The target is a Deinococcus protein containing a methylated-DNA-[protein]-cysteine S-methyltransferase DNA binding domain. The site addressed here combines helices and loops, and offers exposed backbone, hydrophobic patches and several basic side chains.

Target sequence: MRARPYPTSTYFVSTADGRLPAMSQPIAAPFRQQLLDLVARIPPGRVMTYGQLALLAGQPGAARQAGAVMHSLKDSDLPWQRVINAQGRVSTYKVGLGEVQEGLLRAEGIEFDDAGRCDLSRYQWWPDENAANIAQRLL

The starting design is a 67-residue minibinder with two helices joined by a loop: MSRRERLEELQERNLRDFREFRRSYREYRFRARYRSGSGSEAEEEYREDLEHFLEAYRILRALLAAA

Predicted structure:
């Protein structure tokens, strides 16, 4: 897989290898830092989604970019495992990390059903009360 | 900037990025099929990305309704 440049928007631009065709750009430092600050705050046994994380970091269309940042954290002390997809599953395009991520989350007490989904209404974490109240209305 | 104005700005950005995502996805699916002869990985990636745009839209709509 070739390195992807970022577009002026939040989309990744694929190389000729069949990735999304939108042009990609380096992940902006303020956005990356906000992702790291948010992730660091997720308590054990709780999760955020990539879409939720990107939105709270100020770029609501950047869930895929947030996922790339989480992957880059796999060798760090930050709890990258606590970020999952909007269906409550480990992401399908992070091959080789999904079993590790699910195992780490199970060790933190998160339950997954036979379809590999956790109950986001039970485990999804919000950093402030207003966001959490509104998220519950949506779920 | 007020909280409401900020949320409106974020929703406008989400919708703009979603439109660009849809436009870009057609070319991506074509290239994925050309390279592999199959678009199944592209369809799964599209579905996962779509769900994140929808999630952001729903969150922002709820926050705006409460603002």
């Amino acid at each position: 897989m070739r390195a992807r440049p970022y577009p002026t928007s939040t989309y990744f631009v694929s190389t000729a290898d069949g990735r999304l065709p939108a042009m990609s750009q380096p992940i902006a430092a303020p956005f990356r830092q906000q992702l790291l600050d948010l992730v660091a705050r997720i308590p054990p046994g709780r999760v955020m989604t990539y879409g939720q994380l990107a939105l709270l970091a100020g770029q609501p269309g950047a869930a895929r970019q947030a996922g790339a940042v989480m992957h880059s954290l796999k060798d760090s002390d930050l709890p990258w495992q606590r970020v999952i997809n909007a269906q409550g599953r480990v992401s399908t395009y992070k091959v080789g990390l999904g079993e590790v991520q699910e195992g780490l989350l199970r060790a933190e007490g998160i339950e997954f059903d036979d379809a590999g989904r956790c109950d986001l209404s039970r485990y999804q974490w919000w950093p402030d009360e207003n966001a959490a109240n509104i998220a519950q209305r949506l779920l | 900037m007020s909280r409401r104005e900020r949320l409106e700005e974020l929703q406008e950005r989400n919708l703009r990025d979603f439109r660009e995502f849809r436009r870009s996805y057609r070319e991506y699916r074509f290239r994925a099929r050309y390279r592999s002869g199959s678009g199944s990985e592209a369809e799964e990636e599209y579905r996962e990305d779509l769900e994140h745009f929808l999630e952001a839209y729903r969150i922002l709509r709820a926050l705006l309704a409460a603002a």

All structures described here are models, and every gain, loss or lack of effect is estimated by computation rather than measured. Mutations always refer to the binder, and each variant is built on and compared with the baseline, the best design up to that point.

At the start, binder helix 1 runs from target Pro60 to the target loop around Leu20. Helix 2 presents acidic residues to target Arg64, Ser91, Thr92 and Tyr93, sets its His52 against target Tyr50 and Gly51, and ends in a hydrophobic stretch facing target Leu55, Trp126 and Ile134.

F21Y+E51S+H52D is predicted to bind better and becomes the baseline. In helix 2, Asp52 keeps the histidine's hydrogen bond to the backbone of target Gly51, adds another to that of Ala86 and forms a salt bridge with target Lys94. Binder Ser51 rests against target Ala86, which the glutamate only grazed, and in helix 1 the ring at position 21 moves from target Tyr11 to Leu20 and Arg64. A compact carboxylate plausibly suits exposed backbone near a lysine, although the three contributions cannot be separated.

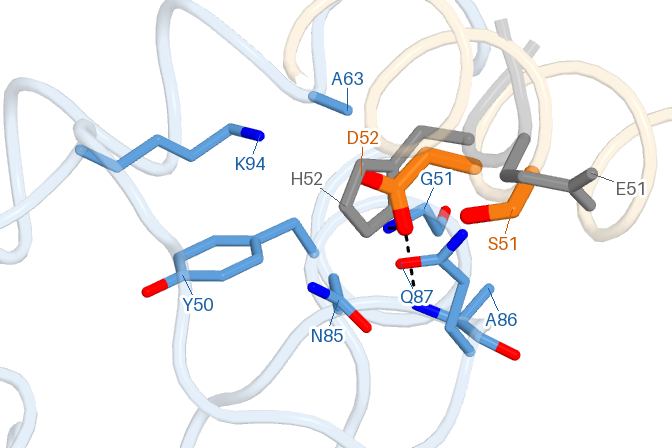
H52D and E51S with target Tyr50, Gly51, Ala86 and Lys94, showing old side chains in gray, new ones in orange and target residues in blue. In every panel, a dashed line is a polar contact in that particular model; the text follows the consensus of the predictions, so the two can differ.

D17S+E55Q is predicted to be beneficial, and both mutations are carried forward. Binder Ser17 lies against target Gly61 as the aspartate did, and Gln55 retains hydrogen bonds to target Thr49 and Gln124. Nearby, binder Asn14 and Asp52 gain hydrogen bonds to the backbone of target Gly61 and Tyr50, respectively, while Asp52 loses its salt bridge. A small, uncharged residue at position 17 may let helix 1 settle more comfortably against the target backbone.

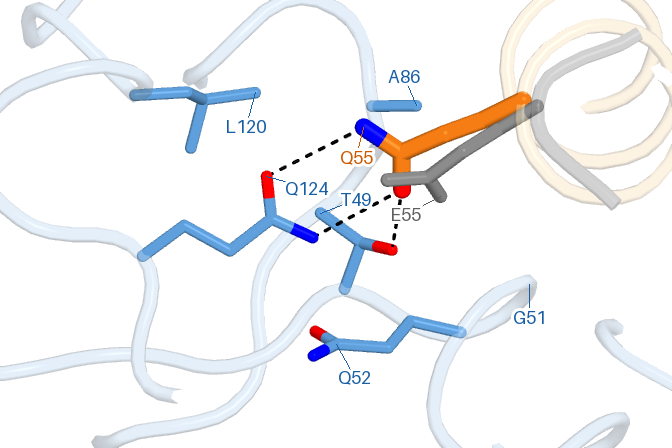
E55Q with target Thr49, Gln52, Ala86 and Gln124.

R13M+S24A+A56V is predicted to bind better, so all three mutations enter the baseline. Binder Val56 packs against target Gly51 and Leu55, which alanine scarcely reached. Met13 keeps the contact with target Pro60 but gives up the arginine's hydrogen bond to the Gly58 backbone, and Ala24 has no lasting contact. Better nonpolar packing at positions 56 and 13 is a reasonable, if unproven, explanation.

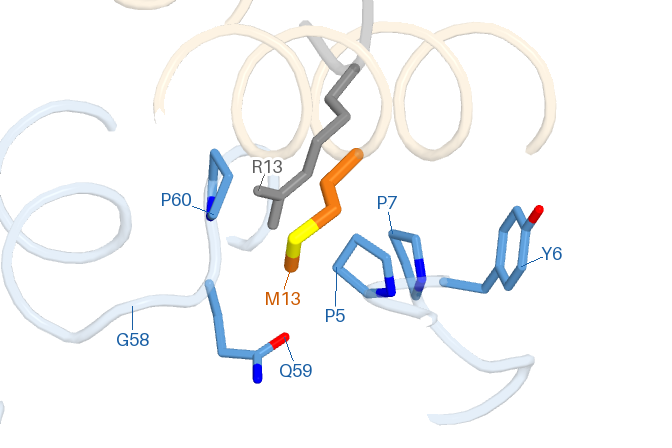
R13M with target Gly58, Gln59 and Pro60.

Y28L+A42Q+E48R is predicted to bind worse and is not kept. Binder Glu48 hydrogen-bonds to target Ser91 and Thr92 and pairs with Lys94; arginine forfeits this network and puts a positive charge beside the lysine. Binder Asp49 also loses its bonds to target Tyr93 and Lys94. Leu28 still touches target Gly18 and Leu20 but lacks the tyrosine's hydrogen bond, while position 42 stays marginal. The charge reversal seems the likeliest cause.

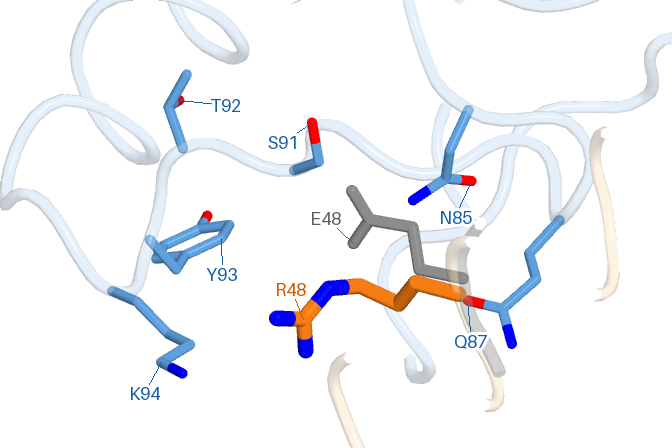
E48R with target Ser91, Thr92, Tyr93 and Lys94.

E41Q+A42I+I59E is predicted to be strongly deleterious, and the baseline stands. Binder Ile59 lies against target Leu55 and Trp126, whereas glutamate leaves Leu55 for Gln124 as the binder shifts. Gln41 loses the salt bridge to target Arg19, and Ile42 gains contact with target Leu20. Placing a charge on a hydrophobic patch probably costs more than the new packing returns.

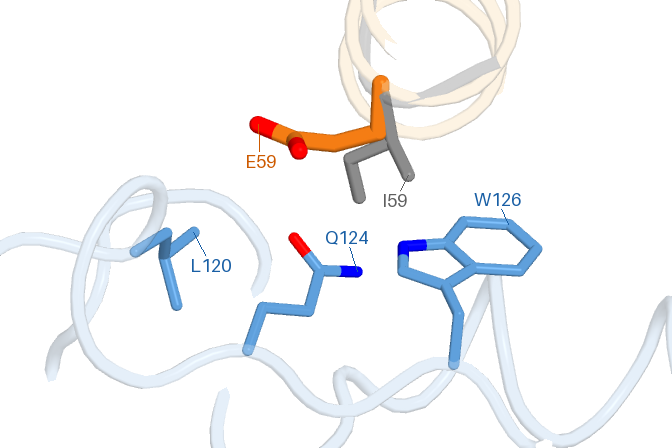
I59E with target Leu120, Gln124 and Trp126, the old binder superposed on the new pose.

For R16W+Y28Q+L60F, the prediction is much worse binding, and the variant is dropped. Binder Trp16 reaches target Arg4 and Tyr6, Gln28 hydrogen-bonds to the backbone of target Arg19 and Leu20 instead of Gly18, and Phe60 touches target Pro60 as well as Leu55. Binder Val56 loses its contact with Leu55, perhaps through crowding by the phenylalanine. These contacts do not readily explain so large a decline.

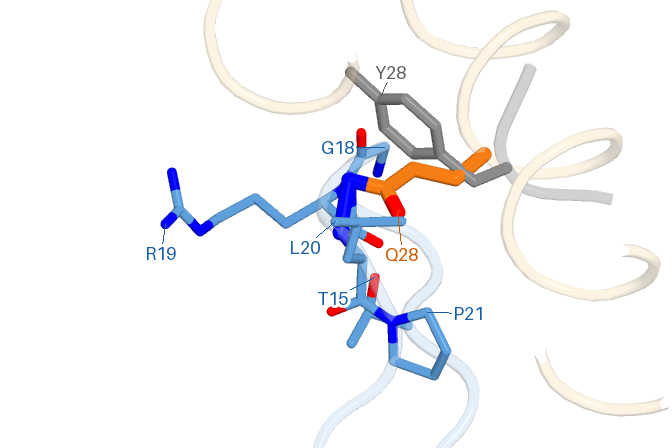
Y28Q with target Gly18, Arg19 and Leu20.

M13R+R16E+Y21F is predicted to be deleterious and is set aside. The two reversions restore starting contacts, Arg13 with the backbone of target Gly58 and Phe21 with target Tyr11, while position 16 stays free. The tyrosine's packing against target Phe12, Leu20 and Arg64 disappears, and in the shifted pose binder Asn14, Tyr25 and Tyr28 also lose contacts. This suggests that Tyr21 helps seat helix 1.

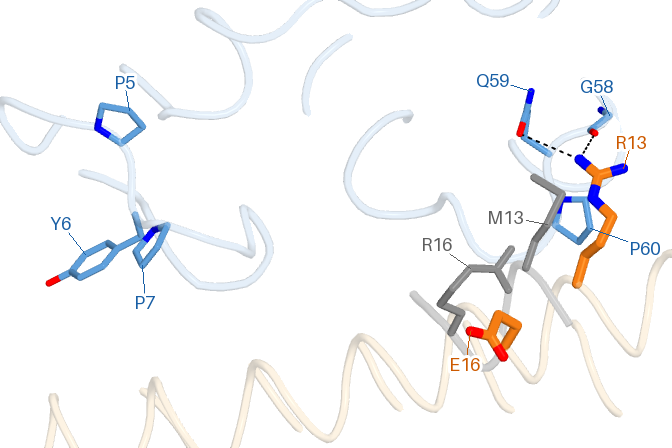
M13R and R16E with target Gly58, Gln59 and Pro60.

R35H+E48T+F53N is predicted to bind far worse, leaving the baseline unchanged. The short Thr48 hydrogen-bonds to target Gln87 but no longer engages Ser91, Thr92 or Lys94. In the binder loop, His35 lacks the arginine's bond to the backbone of target Ala16, and Asn53 only brushes target Gly61, where phenylalanine packed. The binder moves, probably because separate attachment points weaken together.

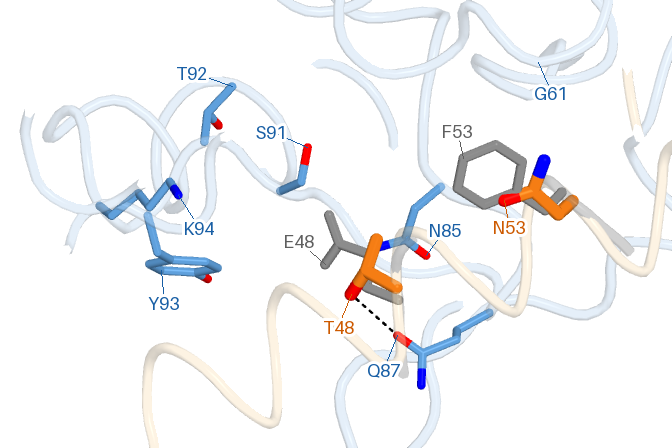
E48T and F53N with target Gly61, Gln87, Ser91, Thr92 and Lys94.

M13Q+S51E+Q55E is predicted to be roughly neutral and is not adopted. Binder Gln13 contacts target Pro60 as methionine did, Glu51 turns from target Ala86 to Gln87, and Glu55 preserves the hydrogen bonds to target Thr49 and Gln124. Binder Asp52 exchanges its bonds to the target backbone for a salt bridge with Lys94, so gains and losses may simply balance.

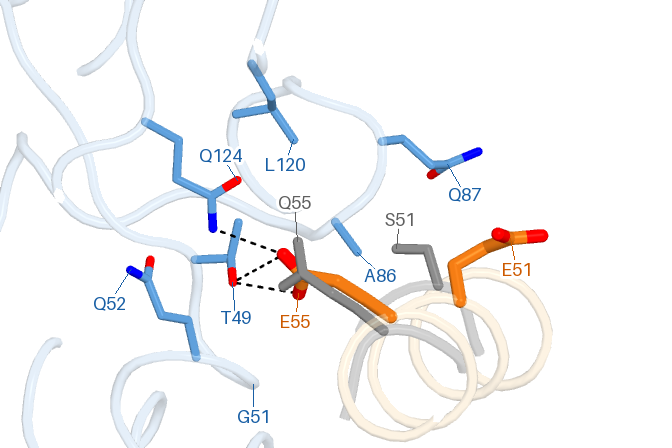
Q55E and S51E with target Thr49, Ala86, Gln87 and Gln124.

With Q55E+L63M, predicted binding is about the same, and the baseline is retained. Binder Met63 takes over the leucine's contact with target Ile134, and Glu55 keeps the glutamine's partners, although the pose shifts and Asp52 makes the same exchange as before. Position 55 appears to accept an acid or an amide, which hints that D17S mattered more in the earlier pair.

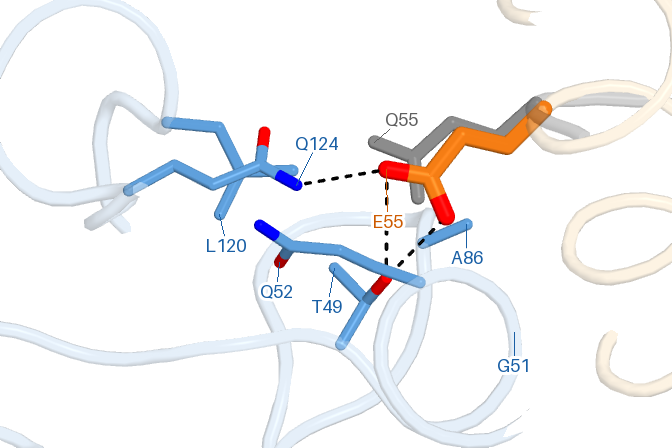
Q55E with target Thr49, Ala86 and Gln124.

D52L+Q55N+L60I is predicted to be severely deleterious and is discarded. No reliable binding pose emerges, so new contacts cannot be assigned. Leucine cannot reproduce the hydrogen bonds from binder Asp52 to the backbone of target Tyr50 and Gly51, and Asn55 may be too short to span target Thr49 and Gln124. The branching of Ile60 could also alter packing at target Leu55.

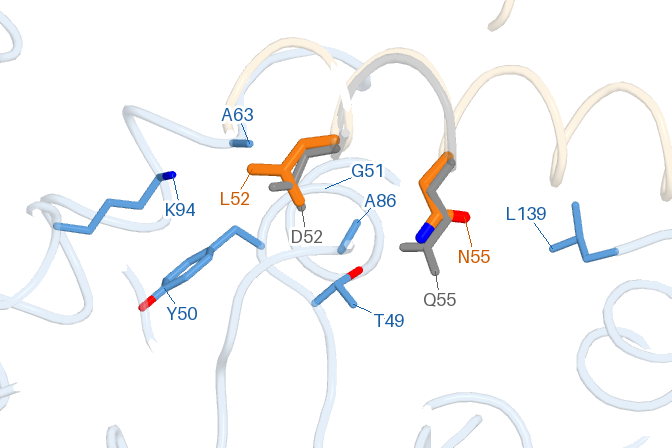
D52L and Q55N, superposed on the baseline pose, with target Thr49, Tyr50, Gly51 and Ala63.

E20F+R47K+I59Q is predicted to bind much worse and is not retained. Binder positions 20 and 47 lose only glancing contacts, with target Phe12 and Gln87. Gln59, like glutamate before it, abandons target Leu55 for Gln124 while staying on Trp126, and binder Leu10 and Asn14 again slip off target Pro60. Since an uncharged side chain gives a similar picture, the problem at position 59 is probably polarity rather than charge alone.

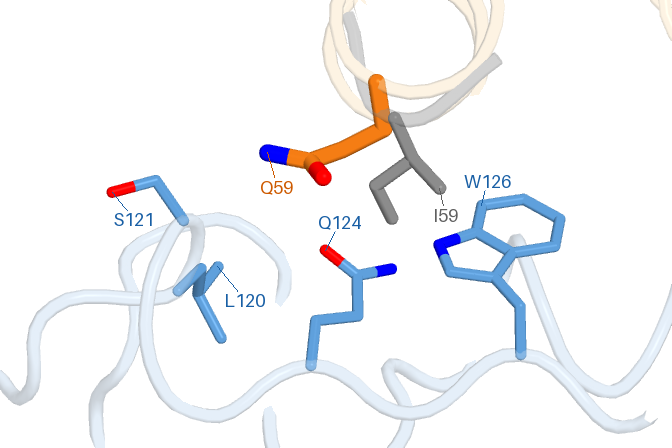
I59Q with target Leu120, Gln124 and Trp126, the old binder superposed on the new pose.

S17A+D52F is predicted to be strongly deleterious, so the baseline holds. The binder cannot be placed on the target with confidence. Alanine removes only a hydroxyl beside target Gly61, whereas phenylalanine substitutes a bulky nonpolar ring for the carboxylate held against target Tyr50 and Gly51. Position 52 is therefore the stronger suspect.

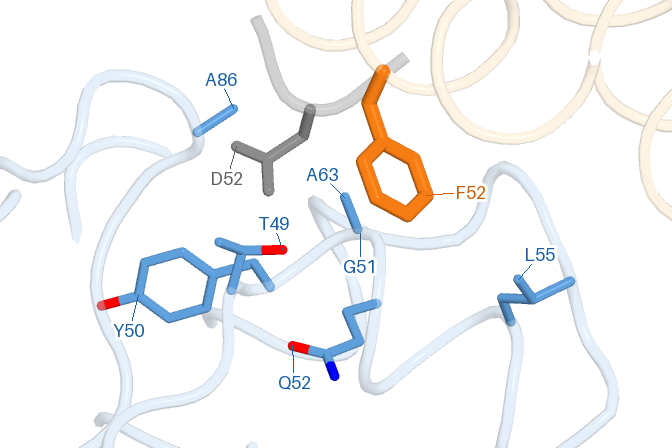
D52F with target Tyr50, Gly51, Ala63 and Ala86.

R16E+S38D+E45R is predicted to bind worse and is rejected. Binder Glu45 pairs with target Arg19 and lies against Leu20 and Tyr93; arginine keeps only Leu20 of these and sits close to target Arg64. Binder Tyr21, Tyr25 and Tyr28 lose interactions with the target loop around Leu20. As Glu16 and Asp38 make no persistent contact, repulsion at position 45 is the simplest interpretation.

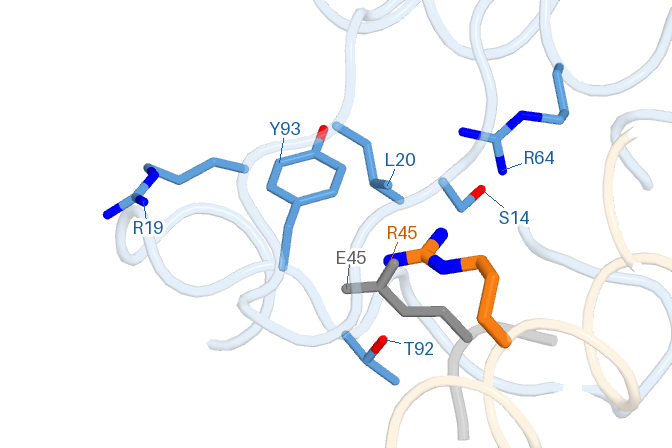
E45R with target Arg19, Leu20, Arg64 and Tyr93.

Far worse binding is predicted for N14Y+L54A+Q55E, which is not carried forward. Binder Tyr14 covers target Pro60 and Gly61 but lacks the asparagine's hydrogen bond to the Gly61 backbone. The pose shifts, parting binder Ser17, Tyr21 and Glu45 from target Gly61, Arg64 and Arg19, respectively. Position 54 has no stable target contact and Q55E is tolerated in other variants, so N14Y is probably responsible.

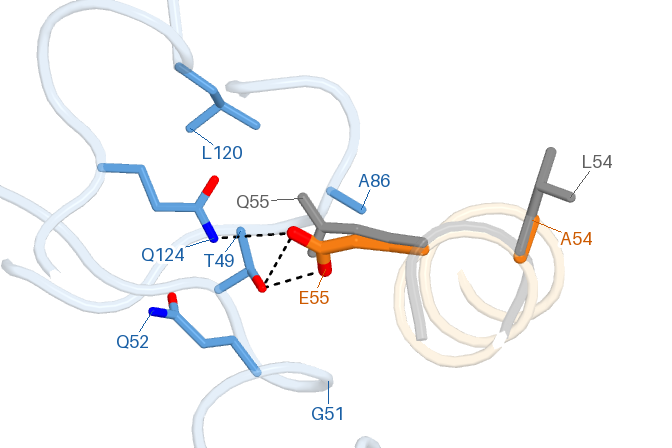
Q55E and L54A with target Thr49, Ala86 and Gln124.

E41N+A66Q is predicted to be essentially neutral and does not replace the baseline. Binder Asn41 loses the salt bridge to target Arg19, Gln66 gains a contact with target Ile134, and Tyr28 comes away from target Leu20. Either the salt bridge contributes little or the new contact offsets its loss.

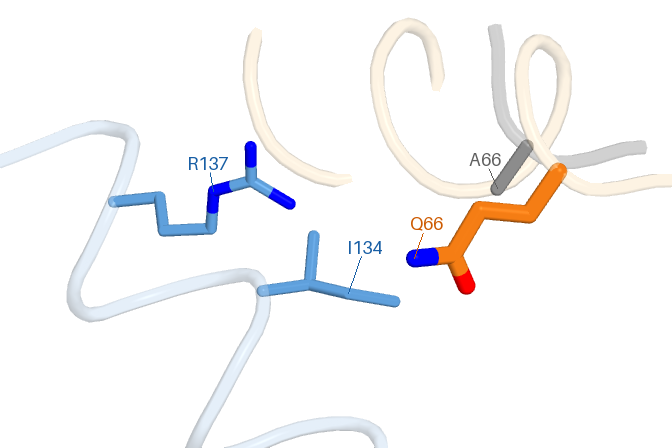
A66Q with target Ile134 and Arg137.

Y28H+R35F+D52L is predicted to bind far worse and is dropped. The model yields no dependable pose. All three replaced residues hydrogen-bond to target backbone in the baseline: Tyr28 to Gly18, Arg35 to Ala16, and Asp52 to Tyr50 and Gly51. Each loss could contribute, but a hydrophobic residue at binder position 52 is the feature shared with the earlier variants that lack a clear pose.

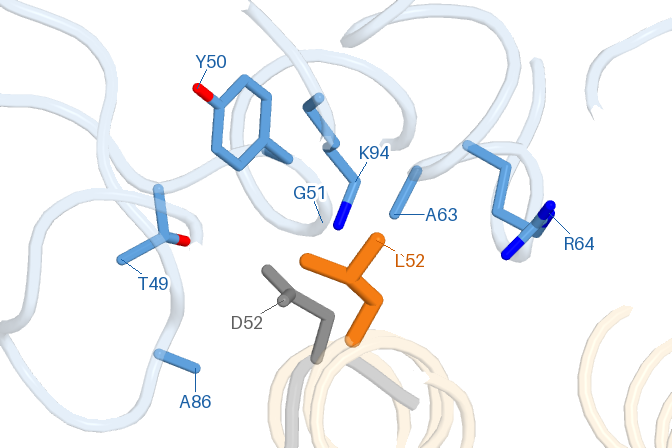
D52L, superposed on the baseline pose, with target Tyr50, Gly51, Ala63 and Lys94.

Y28F+E45Y+I59M is predicted to be deleterious, and the baseline is kept. Without the hydroxyl, binder Phe28 contacts target Arg19 and Leu20 but makes no bond to Gly18. Tyr45 gives up the salt bridge with target Arg19 to lean on Lys94, and in the altered pose binder Glu48 and Asp49 lose hydrogen bonds to the target Thr92 backbone and Tyr93. Met59 still covers target Leu55 and Trp126, so the lost polar interactions are the more likely cause.

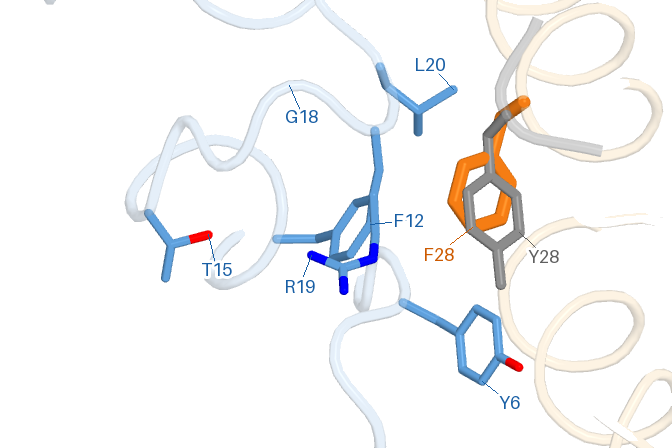
Y28F with target Gly18, Arg19 and Leu20.

Y46I+D52H+A65R is predicted to bind much worse and is not adopted. Binder His52 packs more widely than aspartate and bonds to the backbone of target Ala86, but no longer to that of Tyr50 and Gly51. The binder shifts, and its Glu45 switches from target Arg19 to Arg64. Ile46 and Arg65 have no lasting target contact, which points to position 52, though effects on the binder's own fold cannot be excluded.

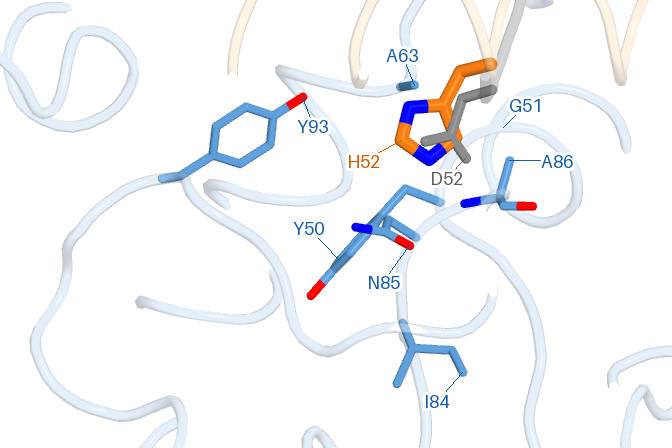
D52H with target Tyr50, Gly51, Ala63, Asn85 and Ala86.

The best design overall is F21Y+E51S+H52D+D17S+E55Q+R13M+S24A+A56V, which has a confidently modelled interface and is predicted to bind far better than the starting design.

Final sequence: MSRRERLEELQEMNLRSFREYRRAYREYRFRARYRSGSGSEAEEEYREDLSDFLQVYRILRALLAAA

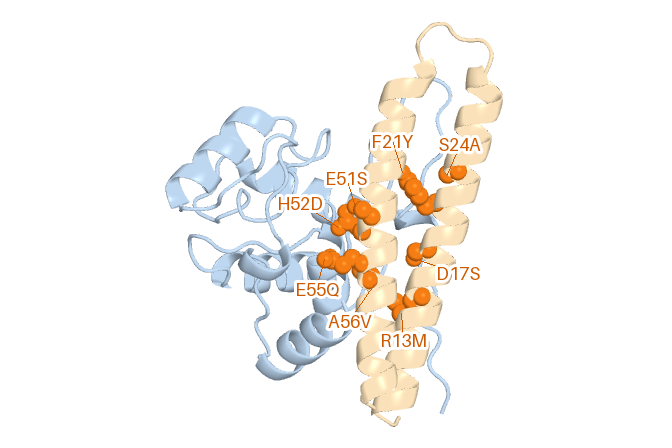
The final complex, with the target in pale blue, the binder in pale orange and side chains that differ from the start as orange spheres.

Because the mutations come in groups, preferences at single positions remain inferences. At the centre of binder helix 2, the predictions favor Asp52, a small hydrogen-bond acceptor for the backbone of target Tyr50 and Gly51. On one side they favor acidic residues at 45, 48 and 49, facing target Arg19, Arg64 and the Ser91 to Lys94 loop. On the other they favor glutamine or glutamate at 55 for target Thr49 and Gln124, then aliphatic residues at 56, 59, 60 and 63 for target Leu55, Trp126 and Ile134.

Along binder helix 1, the predictions favor Asn14 and a small Ser17 beside target Pro60 and Gly61, with tyrosines at 21 and 28 against the target loop around Leu20. Binder positions 13, 41, 51 and 66 appear to allow some variation. The predictions disfavor hydrophobic or aromatic residues at 52, polar residues at 59, positive charge at 45 or 48, a shortened side chain at 48 and a bulky ring at 14.